Client: The target is Rap guanine nucleotide exchange factor 1 (epac-1) from Caenorhabditis elegans: CGYSVMAGKAEKILEYVLETRIDALGDDISELDVFVEDFILTHDAFMPDNTVCNFLKSYYFRTPYRATRDSITDSCTEEVRCKRRVVQFVYVWCSLLRVNFFLNPVTNSFVEELFCHVIDDRKRLGGMEDILTRIGSIR

The starting minibinder, 105 residues long, is: DPELWELSKLSRKASQYLGEGQHDRALDVLEKALSIDPDDPSVWSFMGSVYRRMGDLEKAAEHFERAVELAPDDELYLKFLARVYEELGRKEEAEKLYRRARELK

Backbone model:
């Protein structure tokens, strides 16, 4: 087995999930990933929903910077990637929990908030159409 | 709907037990959920996931099969069953289910 499970803070585990297990460029492999499933089914024991949502919001708004030859285009691509990771994670989260996701007012209101952020970001960022489609399918 | 809220409460308790490594307690709570709604495919799927974590792949398959029976066009349940069939060495059956799941997209 070639995987590494991070011990320690719940936020580092979620960051690992977002960066290594969710980063599926347009495919659904992340829905089958046992690490993602395990996190979603067990996080209540160590990371409350509001803490998860707060971290996801913080990650969603990351603006990674690269001082490279085409840094503006690269920066926008990396920014959109962070947003895509968050929306995909929420999609998997909702897909696993079904009605329980929406009965929980914390996660339900987070989806509404996230949808608004995607709408706003679409005004200034290209490449948001797949993200908008995905978050709209959750609603 | 009081039934949905009770099912939701039981599911959260199961998640808590599962996160604490208390698989038998998680299963006990999920069985209570099935006594309320035996046709809820998400509860069957959750029990399948618990059995898979315990290493009981035969029971995992049984519970995922019930979820697929109750929701035969659910892409995720098909993929979960396929994954367990792969783990059991039943690759042809797994591929069949993966193909069905792809066709639902």
């Amino acid at each position: 087995c070639g995987y590494s499970v991070m011990a320690g803070k719940a936020e580092k585990i979620l960051e690992y999930v977002l960066e290594t297990r969710i980063d599926a460029l347009g495919d659904d492999i992340s829905e089958l990933d046992v690490f993602v499933e395990d996190f979603i089914l067990t996080h209540d024991a160590f990371m409350p929903d509001n803490t998860v949502c707060n971290f996801l919001k913080s990650y969603y708004f990351r603006t990674p910077y690269r001082a490279t030859r085409d840094s503006i285009t690269d920066s926008c691509t990396e920014e959109v990637r962070c947003k895509r990771r968050v929306v995909q994670f929420v999609y998997v989260w909702c897909s696993l929990l079904r009605v329980n996701f929406f009965l929980n007012p914390v996660t339900n209101s987070f989806v509404e908030e996230l949808f608004c952020h995607v709408i706003d970001d679409r005004k200034r960022l290209g490449g948001m159409e797949d993200i908008l489609t995905r978050i709209g399918s959750i609603r | 709907d009081p039934e949905l809220w009770e099912l939701s409460k039981l599911s959260r308790k199961a998640s808590q037990y599962l996160g604490e490594g208390q698989h038998d307690r998680a299963l006990d709570v999920l069985e209570k959920a099935l006594s309320i709604d035996p046709d809820d495919p998400s509860v069957w799927s959750f029990m399948g996931s618990v059995y898979r974590r315990m290493g009981d792949l035969e029971k995992a398959a049984e519970h995922f099969e019930r979820a697929v029976e109750l929701a035969p066009d659910d892409e995720l349940y098909l993929k979960f069953l396929a994954r367990v069939y792969e783990e059991l060495g039943r690759k042809e059956e797994a591929e069949k289910l993966y193909r069905r799941a792809r066709e639902l997209k």

What does the site look like?

Consultant: It is largely helical. Acidic target residues, including E37, D38, D44 and D49, accompany the leucines L32, L41, L96, L97 and L103, while a loop supplies the basic R98. The binder meets them mainly with helices 1, 3 and 5. All structures and binding effects here are computed, not measured.

Client: What about S8F with S49Y? Binder S8, on helix 1, grazes target N100 and L103, and S49, on helix 3, hydrogen-bonds to target E37.

Consultant: Computed binding goes down sharply, so the start remains the incumbent, our best design so far. F8 rests on target N100, L103 and N104, while Y49 lies against E37, D38 and L41 and hydrogen-bonds to D38. Binder W5, S11 and F46 lose contacts. The rings may displace their neighbours, but neither can be blamed alone.

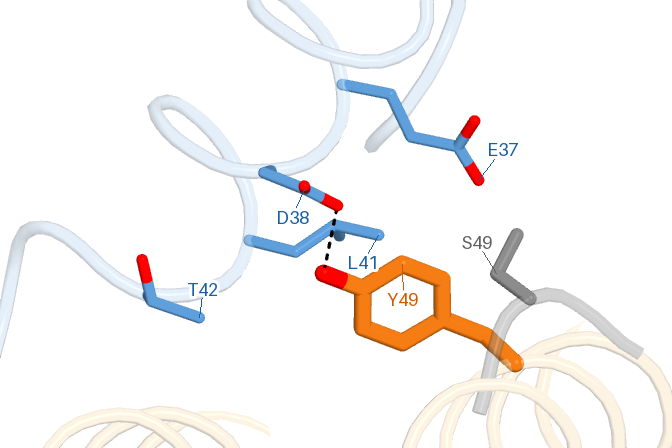
S49Y beside target E37, D38, L41 and T42, with the old side chain gray, the new one orange and target residues blue. Each close-up shows one of several predicted models, with close polar atoms joined by dashes; the discussion ignores those that don't recur across predictions.

Client: And S8F with M54K? Binder M54, on helix 3, has no consistent contact with the target.

Consultant: That pair is predicted to impair binding severely, and it is dropped. The binder has no reliable placement, so contacts cannot explain the result.

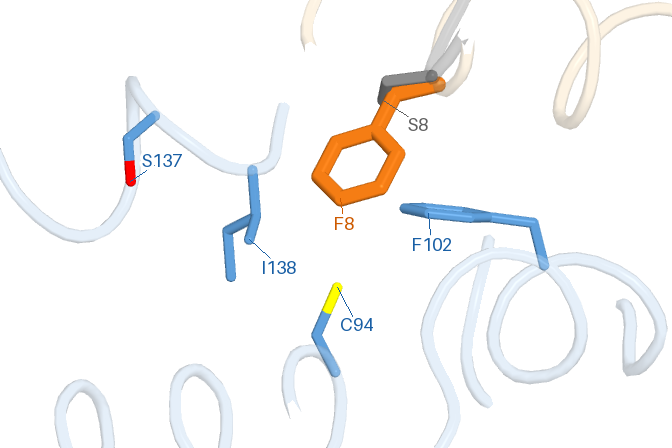
S8F, with the old binder overlaid on the new pose, and target C94, F102, S137 and I138.

Client: How about S8L with S11H? Binder S11, also on helix 1, hydrogen-bonds to target N100.

Consultant: Computed binding goes down, and the incumbent stays. Both new side chains lean on target N100, H11 also reaches L97, and binder W5 loses target L103. Position 11 may have little room for a ring, though this design cannot separate the mutations.

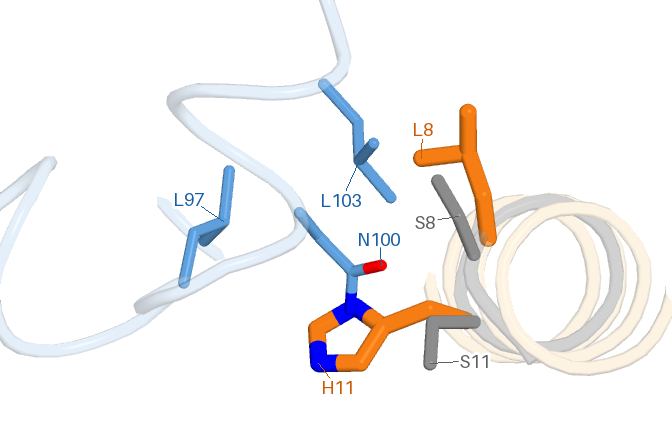
S11H and S8L with target L97, N100 and L103.

Client: What does S42Y do? Binder S42, on helix 3, only brushes target R98.

Consultant: It is predicted to improve binding, and this design becomes the incumbent. Y42 settles against target L97 and R98. Its ring probably covers leucine and arginine surface that serine is too short to reach. Elsewhere, the hydrogen bond to target N100 now comes from binder S8 instead of S11.

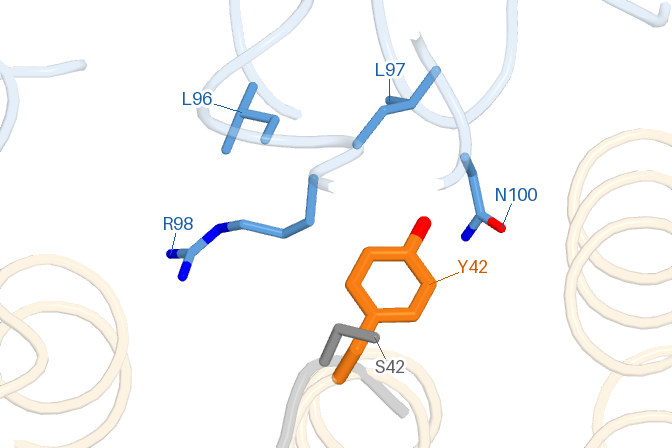
S42Y with target L96, L97, R98 and N100.

Client: Keeping Y42, what about S8F with S11W? S8 has that hydrogen bond, and S11 now just skims N100.

Consultant: The pair is predicted to impair binding and is not kept. F8 covers target N100, L103 and N104, and W11 meets L97 and N100, but binder L18 loses target T42. Bulk at position 11 may shift helix 1, although the paired mutations leave that uncertain.

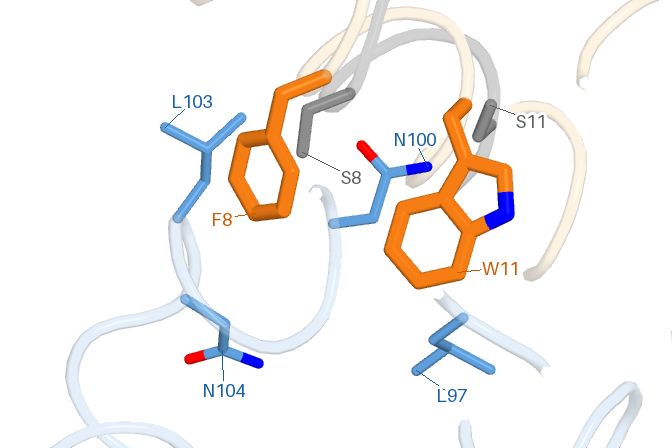
S8F and S11W with target L97, N100, L103 and N104.

Client: And K79N? In the incumbent, binder K79 on helix 5 lies against target S30 and hydrogen-bonds to its backbone.

Consultant: Computed binding is about the same, so K79 stays. N79 makes the same contacts, which suggests that a neutral hydrogen-bond donor serves here as well as a charged one.

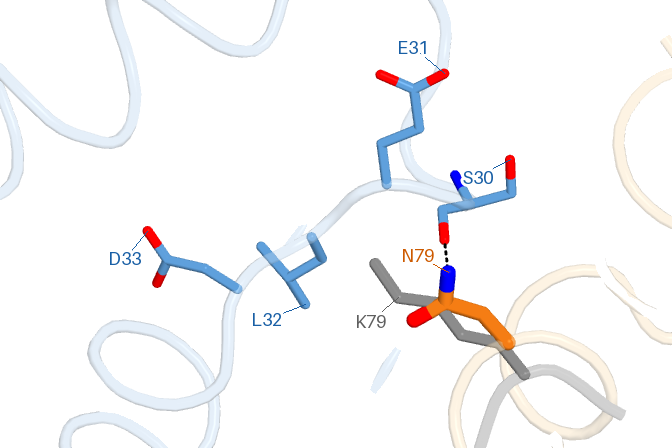
K79N with target S30, E31, L32 and D33.

Client: What about S15R? Binder S15, on helix 1, hydrogen-bonds to the backbone of target L41.

Consultant: Computed binding goes up, and R15 joins Y42 in the incumbent. The arginine lies along target L41 and L97 and forms a salt bridge with D44. A long hydrocarbon stem with a positive tip plausibly suits this spot, where leucines border an acid.

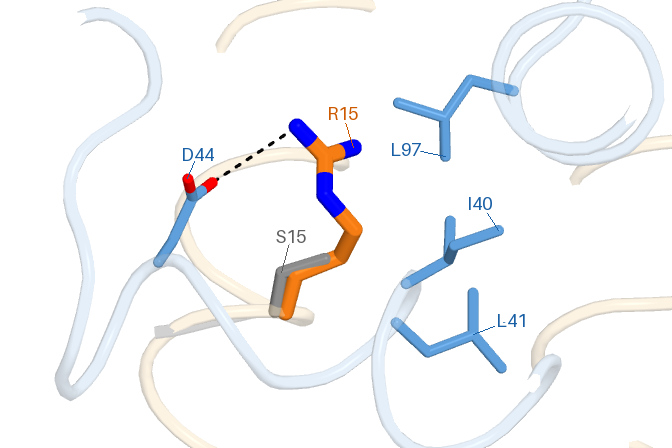
S15R with target I40, L41, D44 and L97.

Client: How does K79N fare with R15 present? K79 still touches target S30 and bonds to its backbone.

Consultant: Predicted binding again hardly moves, and the incumbent stands. N79 touches and hydrogen-bonds to S30. Binder R52 gains salt bridges to target E37 and D38, while binder R15 and R83 lose theirs, so the changes may cancel.

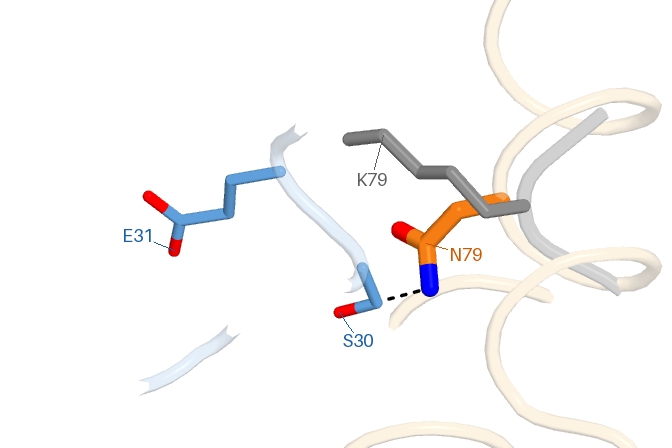
K79N with target S30 and E31.

Client: And S11W alone, where the serine makes only glancing contact with target N100?

Consultant: It is predicted to impair binding, so S11 stays. W11 presses on target L97 and N100. Binder R15 gains hydrogen bonds but loses its salt bridge to target D44, and binder R12 loses its bridges to D44 and D49. Here the tryptophan is responsible, perhaps by changing how helix 1 sits. That fits both earlier designs with a ring at position 11.

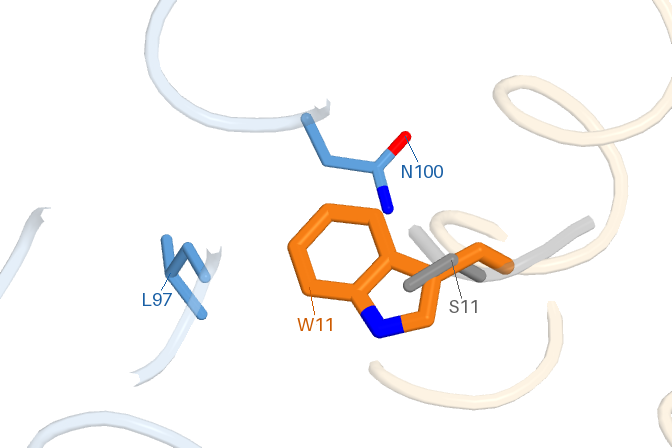
S11W with target L97 and N100.

Client: What about S45W? Binder S45, on helix 3, makes no lasting contact with the target.

Consultant: Computed binding stays roughly level, and the incumbent is unchanged. W45 reaches target L41 and L96, but binder S8, S49 and K79 lose hydrogen bonds. The added hydrophobic contact may only just pay for those losses.

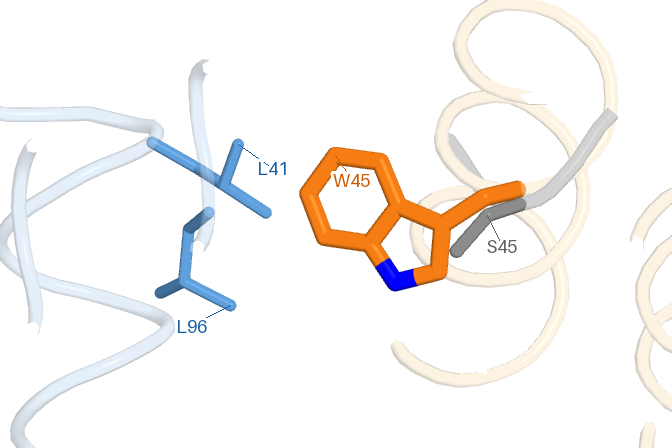
S45W with target L41 and L96.

Client: What do S8F and S49Y do on this incumbent? S8 hydrogen-bonds to target N100, and S49 to target E37.

Consultant: They leave predicted binding much as it is, and neither is adopted. F8 sits on target N100, L103 and N104. Y49 touches E37 and L41 and hydrogen-bonds to E37 and the D38 backbone, while binder F46 again loses L41. The same pair sharply lowers computed binding in the starting design, so its effect appears to depend on the surrounding residues.

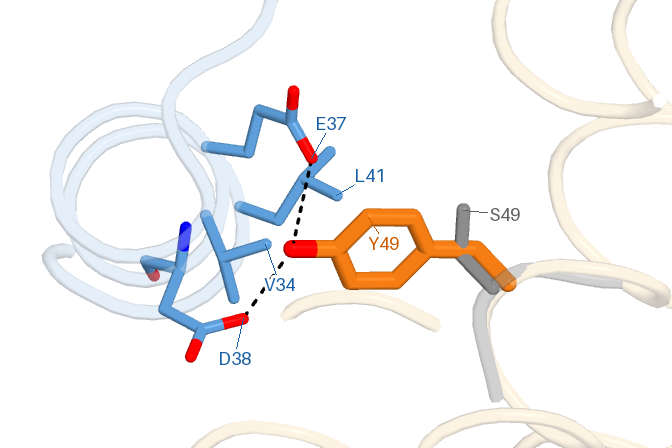
S49Y with target V34, E37, D38 and L41.

Client: And S8F with S45W, replacing the serine bonded to target N100 and the one without a steady partner?

Consultant: Together they are predicted to improve binding, and both enter the incumbent. F8 lies across target N100, L103 and N104, and W45 against L41 and L96. Since S45W alone changes little, F8 makes the difference in this setting, though it may need W45. With W45 present, S8 loses its hydrogen bond anyway, so phenylalanine may add packing at little further cost.

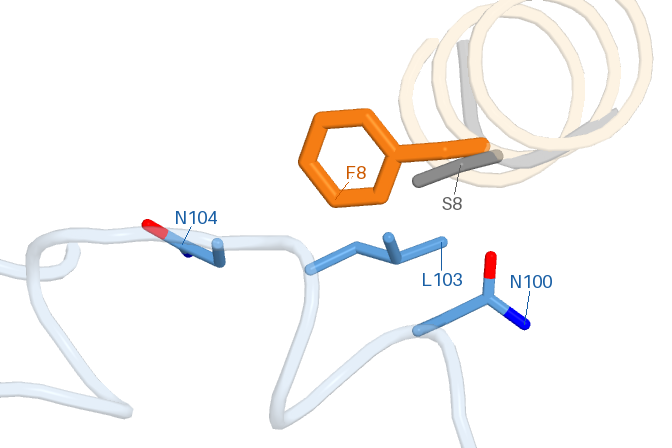
S8F with target N100, L103 and N104.

Client: What about Q16M? Binder Q16, on helix 1, rests against target A45.

Consultant: There is no real change in computed binding, so Q16 stays. M16 touches target D44 as well as A45, but a nonpolar side chain probably gains little beside an acid.

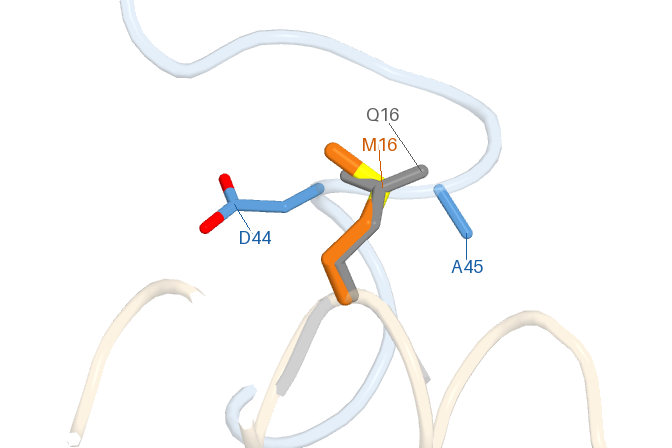
Q16M with target D44 and A45.

Client: And R15G? R15 still lies along target L41 and L97 and pairs with D44.

Consultant: Computed binding holds about steady, and the incumbent keeps R15. G15 scarcely reaches target L41 and T42, but binder R12 regains its salt bridge to D44, and Q16 hydrogen-bonds to that acid too. These neighbours may compensate, making arginine dispensable here despite its earlier predicted benefit.

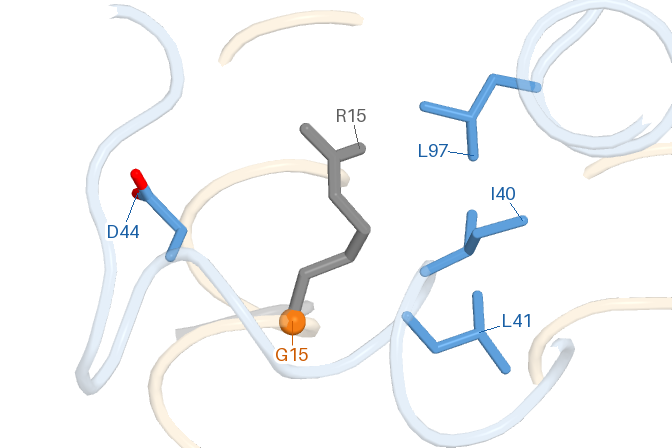
R15G with target I40, L41, D44 and L97.

Client: Which design comes out best overall?

Consultant: The one carrying S8F, S15R, S42Y and S45W. Its computed binding is far above that of the start, and its interface is predicted with confidence. Its sequence is: DPELWELFKLSRKARQYLGEGQHDRALDVLEKALSIDPDDPYVWWFMGSVYRRMGDLEKAAEHFERAVELAPDDELYLKFLARVYEELGRKEEAEKLYRRARELK

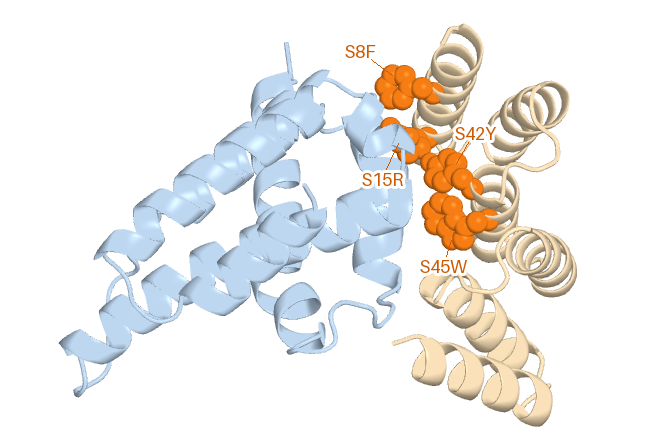
The whole final complex, with the target pale blue, the binder pale orange and side chains that differ from the start as orange spheres.

Client: So what does this target want from a binder?

Consultant: The predictions favor aromatic side chains over the target's leucines. The clearest case is binder Y42 on target L97 and R98. F8 on target L103 and its neighbouring asparagines is favored in combination with W45 on L41 and L96. Binder L18, F46 and F80 supply further hydrophobic contact.

Complementary charges surround that packing in the model: binder R12, R15, R53 and R83 pair with target D49, D44, D38 and E37, respectively, and binder D74 with target R98. Of these, only position 15 is varied, and glycine does about as well as arginine once F8 and W45 are present. Position 79 accepts lysine or asparagine as a donor to target S30, and position 16 accepts glutamine or methionine.

The predictions argue for keeping position 11 small and avoiding rings there. They also give no support to pairing F8 with Y49 or K54. A larger side chain is best judged by the contacts it disturbs as well as those it adds.